# Side-chain chemistry of a minibinder against a Caulobacter DUF2147 protein

The site on this DUF2147 domain-containing protein from Caulobacter poses a mixed chemical problem. Its β-strands present basic side chains, small polar groups, aromatic rings and exposed backbone close together. A binder must cover the nonpolar surfaces without leaving buried charges or hydrogen-bonding groups unpartnered.

Target sequence: METPMLALLLAVSLQAAAPLAGDWVVDLSAKPDQPYFKGMSLRLEADGRVTGSFYDSEIQAGRWKTSKGRTCASFRTTDGQGPYHTSVCQVAEGLEGQTWAEHRNFVFIWRAKPATEADRKAKWW

Starting 75-residue minibinder: MEIEAETLEEFDEVIDKYGFFGYNEIFPESDDSFYFFQIIVDDDGNQKVYKVSFLDNDDDTGTLKSLELVFIFKK

Computed backbone of the complex, before any changes:
Amino acid sequence: METPMLALLLAVSLQAAAPLAGDWVVDLSAKPDQPYFKGMSLRLEADGRVTGSFYDSEIQAGRWKTSKGRTCASFRTTDGQGPYHTSVCQVAEGLEGQTWAEHRNFVFIWRAKPATEADRKAKWW
Amino acid sequence: MEIEAETLEEFDEVIDKYGFFGYNEIFPESDDSFYFFQIIVDDDGNQKVYKVSFLDNDDDTGTLKSLELVFIFKK
């Protein structure tokens, strides 16, 4: 048993897991020849709140938690006509999430990867 | 079901107790039907958990099949 590893195990998940926070490219493409991407920026506050933006909308009522080795968030955004509800978790290759468009009775299932500088310069960001 | 909670920690403990394994896990329900649990804060500040059931459209989208309110945490 190594003392540095014990100290690391005592540290809250903030040190042990890649954070959910940051800039993400959300892949909403339904067909490979029609790419459809949107930017997402997440900030995880120490009090369990999530702030940022998704799909050009400010995140509202966001919260996050790490449980059983998995960091997840939920939050609301809007298209001006009604609410969109998102649940997202960090996974090995990025993020997996879904968005329920309450006013449209529709669900989008999506994946995201870390954004590059080129992504942040794209028209769809 | 109504559960009194004053903090996010109390709400999260209920979510853990019922084994949702995070906020976004998708569960099979029937042939082409799946569900997940969605946390929503309403206009009065109440936190609600919905079981959102959907039919898989085979293109990473789903059509809503049913909704069930499974928890309310009144503020």
């Amino acid at each position: 048993m190594e003392t540095p590893m014990l100290a690391l195990l005592l540290a809250v998940s903030l040190q042990a897991a890649a954070p959910l926070a940051g800039d993400w490219v959300v892949d909403l493409s339904a067909k490979p020849d029609q790419p459809y991407f949107k930017g997402m920026s997440l900030r995880l506050e120490a009090d369990g709140r999530v702030t940022g933006s998704f799909y050009d909308s400010e995140i509202q009522a966001g919260r996050w938690k790490t449980s059983k080795g998995r960091t997840c968030a939920s939050f609301r955004t809007t298209d001006g006509q009604g609410p969109y509800h998102t649940s997202v978790c960090q996974v090995a290759e990025g993020l997996e999430g879904q968005t329920w468009a309450e006013h449209r009775n529709f669900v989008f299932i999506w994946r995201a990867k870390p954004a590059t500088e080129a992504d942040r310069k794209a028209k769809w960001w | 079901m109504e559960i009194e909670a004053e903090t996010l920690e109390e709400f999260d403990e209920v979510i853990d107790k019922y084994g949702f394994f995070g906020y976004n896990e998708i569960f099979p329900e029937s042939d082409d039907s799946f569900y997940f649990f969605q946390i929503i804060v309403d206009d009065d500040g109440n936190q609600k958990v919905y079981k959102v059931s959907f039919l898989d459209n085979d293109d990473d989208t789903g059509t809503l099949k049913s909704l069930e309110l499974v928890f309310i945490f009144k503020k």

All structures and binding outcomes here are computed predictions, and none comes from an assay. Each variant mutates the binder and is compared with the working design, the best obtained up to that point.

## 1. Position 47

Mutating glutamine 47 to tyrosine raises predicted affinity, and this variant becomes the working design. On binder strand 4, the glutamine hydrogen-bonds to target Arg63. Tyrosine keeps a hydrogen bond and also packs against the arginine, plausibly because an aromatic ring suits the flat guanidinium group. The gain comes despite lost contacts elsewhere, including the salt bridge from binder Glu25 to target Arg70.

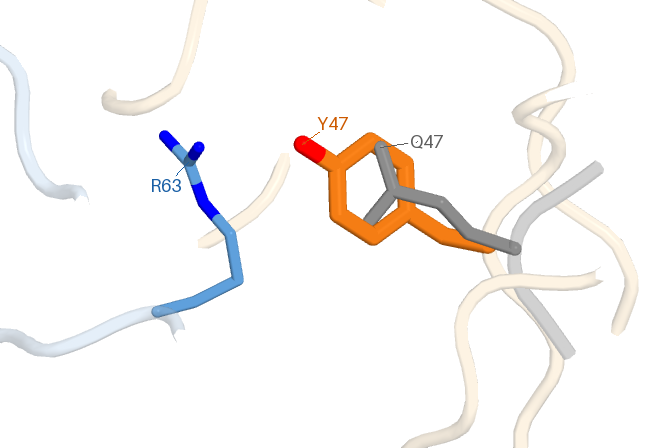
Glutamine 47 to tyrosine beside target Arg63, with the old side chain gray, the new one orange and target residues blue. Each close-up shows one of several predicted models, with close polar atoms joined by dashes; a bond that most other predictions lack is treated as absent in the text.

## 2. Position 20

Changing phenylalanine 20 to glutamine leaves predicted affinity about the same, so the mutation is not kept. Neither residue at this loop position makes steady contact with the target, which probably explains the indifference.

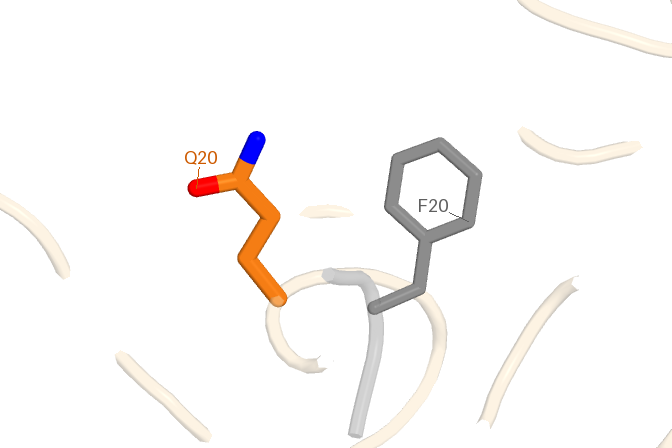
Phenylalanine 20 to glutamine, with no target residue near enough to draw.

## 3. Positions 34, 47 and 62

The variant combining phenylalanine 34 to isoleucine, tyrosine 47 to lysine and glycine 62 to alanine scores far below the working design and is discarded. Beforehand, binder Phe34 packs against target Val107 and Ile109, Tyr47 engages target Arg63, and Gly62 pairs its backbone with target Val107. The variant's placement is too uncertain to read new contacts. Lysine might repel the arginine and alanine might crowd the paired strands, but these effects cannot be separated.

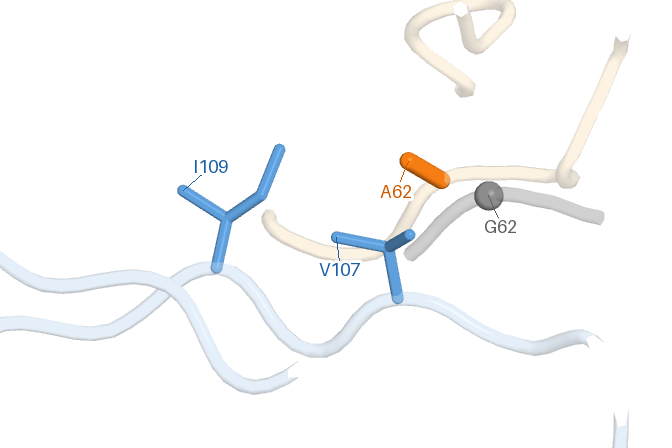
Glycine 62 to alanine near target Val107 and Ile109.

## 4. Positions 23, 24 and 62

With tyrosine 23 to glutamate, asparagine 24 to isoleucine and glycine 62 to alanine, the binder is much less likely to bind, by the model, and the set is dropped. Loop position 23 only grazes the target in either form. Binder Ile24 packs more widely than asparagine but cannot make its hydrogen bond to the backbone of target Glu96. Backbone bonds from binder residues 62 and 60 to target Val107 and Ile109 also vanish, suggesting that extra packing does not replace strand pairing.

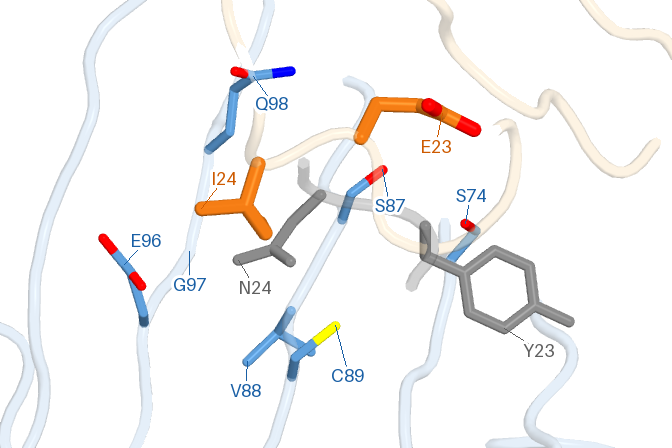
Asparagine 24 to isoleucine and tyrosine 23 to glutamate, with target residues including Ser87, Cys89, Glu96 and Gln98.

## 5. Positions 8, 62 and 64

Together, leucine 8 to isoleucine, glycine 62 to alanine and leucine 64 to isoleucine lower predicted affinity and are not retained. Binder Ile8 newly reaches target Arg63, and Ala62 keeps its backbone bond this time. Binder Ile64 spreads its packing across target Asn105, Phe106 and Val107 but loses the backbone bond to Asn105. Disturbed pairing along strand 5 is a possible cause, though no mutation is isolated.

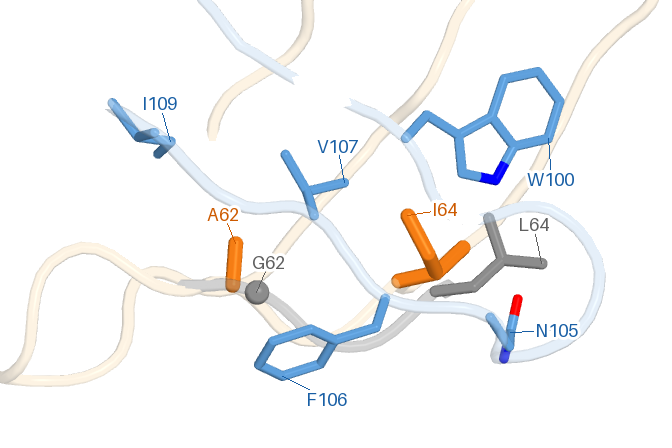
Leucine 64 to isoleucine and glycine 62 to alanine, with target residues including Asn105, Phe106 and Val107.

## 6. Positions 39, 41 and 60

Isoleucine 39 to leucine, valine 41 to isoleucine and aspartate 60 to asparagine give a variant expected to be a stronger binder, and all three enter the working design. Binder Leu39 packs against target Arg63 and Ser74, where isoleucine only brushed the serine. Ile41 preserves valine's contacts with target Ala61 and Arg76. Asn60 keeps the backbone pairing with target Ile109 and adds a hydrogen bond to the backbone of target Ser29, perhaps because an amide can donate where a carboxylate cannot. The credit belongs to the set.

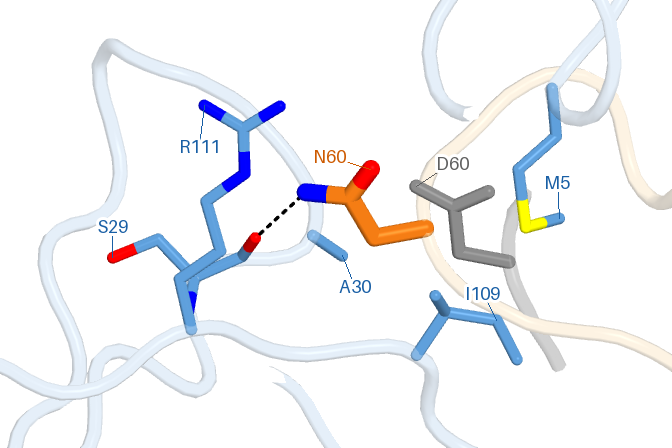
Aspartate 60 to asparagine, with target residues including Ser29, Ala30 and Ile109.

## 7. Position 39

Replacing leucine 39 with glutamine has no appreciable predicted effect, and leucine stays. Glutamine gives up packing against target Ser74 but still lies along target Arg63 and hydrogen-bonds to it. Polar and nonpolar contacts appear interchangeable here.

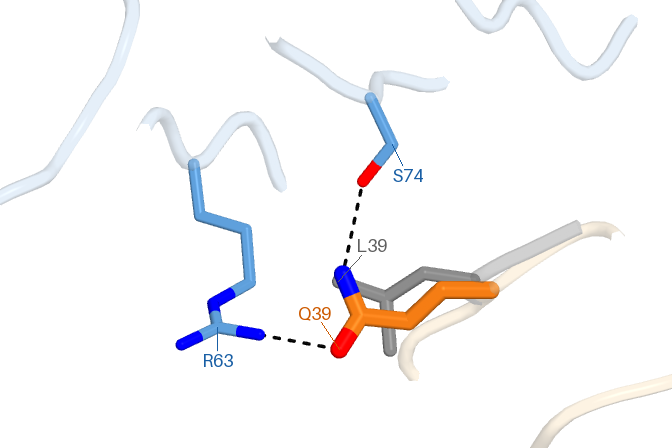
Leucine 39 to glutamine beside target Arg63 and Ser74.

## 8. Positions 16, 23 and 26

A variant carrying aspartate 16 to tryptophan, tyrosine 23 to asparagine and isoleucine 26 to arginine scores level with the working design and is not adopted. On the binder's helix, Trp16 trades a salt bridge to target Lys65 for packing against Lys65 and Ser67. Position 23 remains marginal. Binder Arg26 still packs against target Ile109, adding a salt bridge to target Glu96 and a hydrogen bond to Gln98. Gains and losses may cancel.

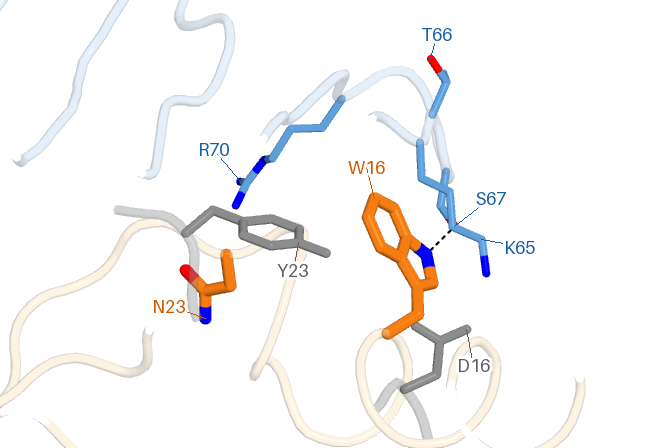
Tyrosine 23 to asparagine and aspartate 16 to tryptophan near target Lys65, Ser67 and Arg70, with the old binder laid onto the new pose.

## 9. Position 38

The single mutation glutamine 38 to lysine sharply lowers predicted affinity and is rejected. On binder strand 3, glutamine packs against target His85 and Trp100 and hydrogen-bonds to Ser87 and the backbone of Thr86. Lysine retains that packing and the serine bond, exchanging the Thr86 bond for bonds to target His85 and Gln98. These contacts alone do not explain the drop. A likely inference is that enclosing a positive charge without an acidic partner costs more than hydrogen bonds repay.

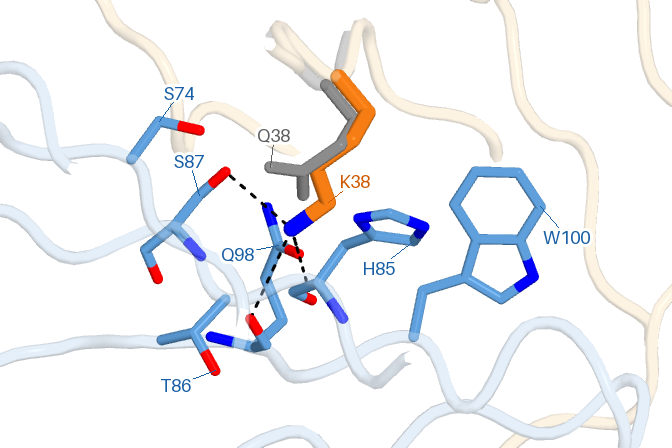
Glutamine 38 to lysine, with target residues including His85, Thr86, Ser87, Gln98 and Trp100.

## 10. Position 32

Predicted affinity is essentially unchanged by aspartate 32 to asparagine, which is not carried forward. This binder loop residue has no persistent target contact in either form, so its charge seems unimportant.

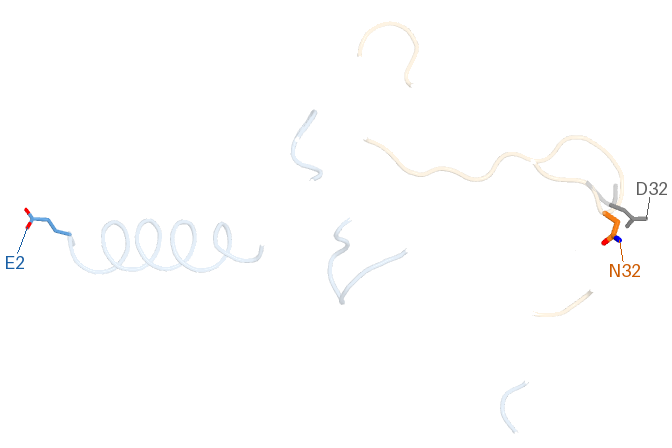
Aspartate 32 to asparagine, with target Glu2.

## 11. Positions 37, 63 and 67

Phenylalanine 37 to tyrosine, threonine 63 to serine and leucine 67 to lysine are jointly neutral in the prediction, and the working design stands. Binder positions 37 and 63 only skim the target before and after. Binder Lys67 packs against target Trp100 as leucine does and adds a salt bridge to target Glu102. Such a bridge may be worth little if water competes for both charges.

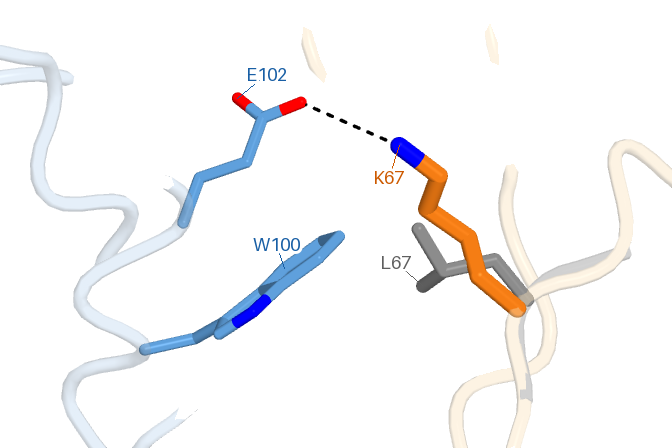
Leucine 67 to lysine beside target Trp100 and Glu102.

## 12. Positions 21, 54 and 62

Combining phenylalanine 21 to tyrosine, phenylalanine 54 to tyrosine and glycine 62 to valine has a large negative predicted effect, and none is kept. Binder residue 21 moves from the fringe of target Arg70 to engage Arg63 and Lys65, while residue 54 shifts from target Val107 to Ile109. Binder Val62 also packs against target Ile109 but loses the backbone bond to Val107. A branched side chain may push the strands out of alignment, although the tyrosines could contribute.

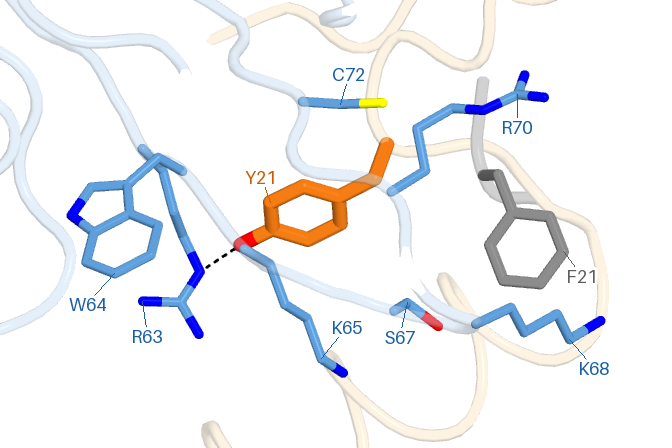
Phenylalanine 21 to tyrosine, with target residues including Arg63, Lys65 and Arg70.

## 13. Positions 16, 21 and 61

With aspartate 16 to arginine, phenylalanine 21 to tyrosine and threonine 61 to valine, the variant is expected to be a weaker binder and is set aside. Binder Arg16 loses the salt bridge to target Lys65 and only grazes Ser67. Tyr21 settles against target Arg63, Trp64 and Lys65, while Val61 preserves packing against target Phe106 and Phe108. Since tryptophan at binder position 16 is tolerated in variant 8, charge repulsion is more plausible than loss of the bridge alone. Tyr21, shared with variant 12, is also suspect.

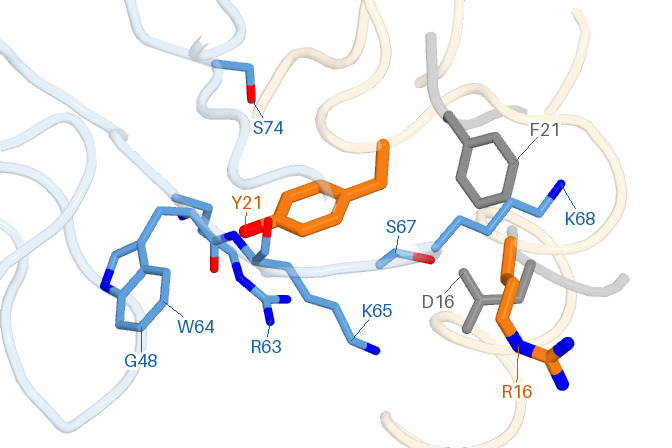
Phenylalanine 21 to tyrosine and aspartate 16 to arginine, with target residues including Arg63, Trp64, Lys65 and Ser67.

## 14. Position 26

Isoleucine 26 to tyrosine scores below the working design, so isoleucine remains. Tyrosine keeps the contact with target Ile109 and adds packing and a hydrogen bond to Gln98. However, binder Gln38 loses its bonds to target Thr86 and Ser87, and binder Phe54 leaves target Val107. The rigid ring may shift the interface in a way that the flexible arginine of variant 8 partly avoids.

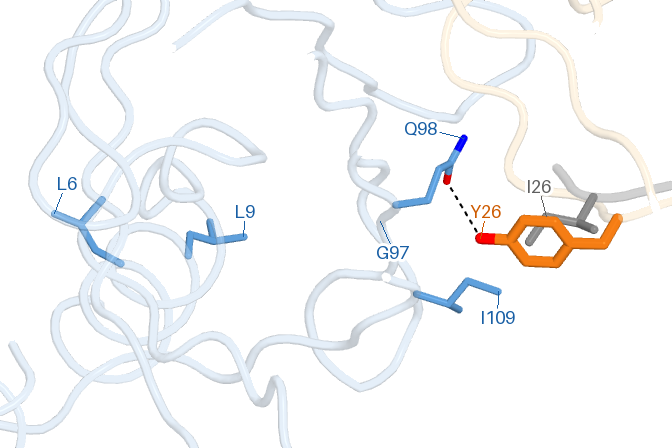
Isoleucine 26 to tyrosine, with target residues including Gln98 and Ile109.

## 15. Positions 34, 56 and 67

After phenylalanine 34 to tyrosine, aspartate 56 to tyrosine and leucine 67 to serine, the binder is about as likely to bind, by the model, and the set is not adopted. Binder position 34 has no steady contact in either form, while Tyr56 newly packs against target Ile109. Even the small Ser67 still touches target Trp100, suggesting that this binder position demands little.

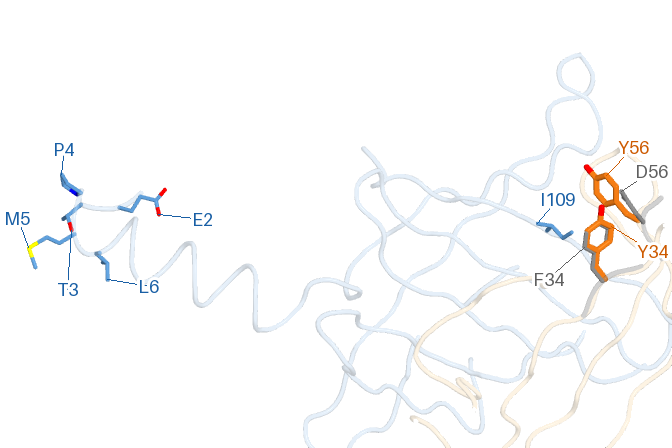
Aspartate 56 to tyrosine and phenylalanine 34 to tyrosine, with target residues including Met5, Leu6 and Ile109.

## 16. Position 67

Leucine 67 to methionine scores about the same as the working design and is not kept. Both side chains pack against target Trp100, consistent with the tolerance seen for lysine and serine.

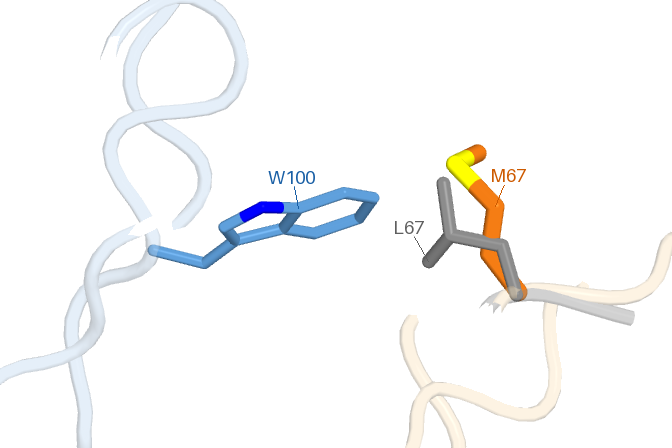
Leucine 67 to methionine beside target Trp100.

## What the predictions favor

The best design is variant 6, carrying Leu39, Ile41, Tyr47 and Asn60. It scores far above the starting binder, with a confidently predicted interface.

Final sequence: MEIEAETLEEFDEVIDKYGFFGYNEIFPESDDSFYFFQLIIDDDGNYKVYKVSFLDNDDNTGTLKSLELVFIFKK

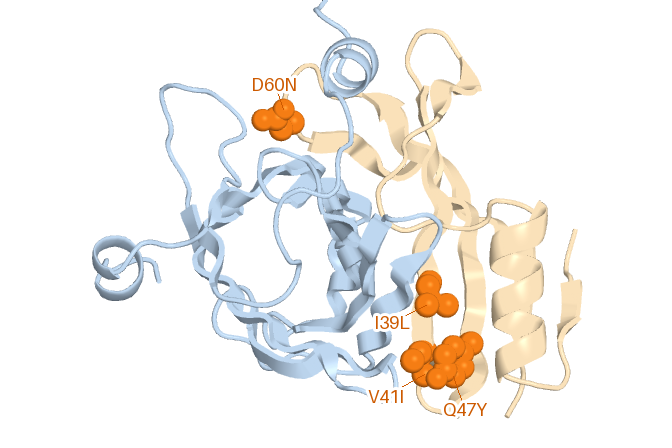
The final complex, with the target pale blue, the binder pale orange and side chains that differ from the start as orange spheres.

The predictions favor backbone pairing from binder residues 60, 62 and 64 to target Ile109, Val107 and Asn105. Glycine is the safest choice at 62: every variant replacing it scores lower, although always alongside other mutations. Binder Phe36 and Phe54 cover target Val107, and Val52 packs against target Trp100.

Single mutations give the firmest preferences. Binder position 38 favors neutral glutamine over lysine, position 47 favors tyrosine over glutamine against target Arg63, and position 26 favors isoleucine over tyrosine. Less directly, the models support amides at binder positions 24 and 60 for bonding to target backbone, and acidic residues at 12 and 16 facing target Lys65. Binder positions 20, 32, 39 and 67 tolerate the changes tried.

The features to avoid are unpartnered positive charge within the interface or near the target's basic residues, and bulk that disturbs strand pairing or existing hydrogen bonds. Additional contacts do not by themselves raise predicted affinity.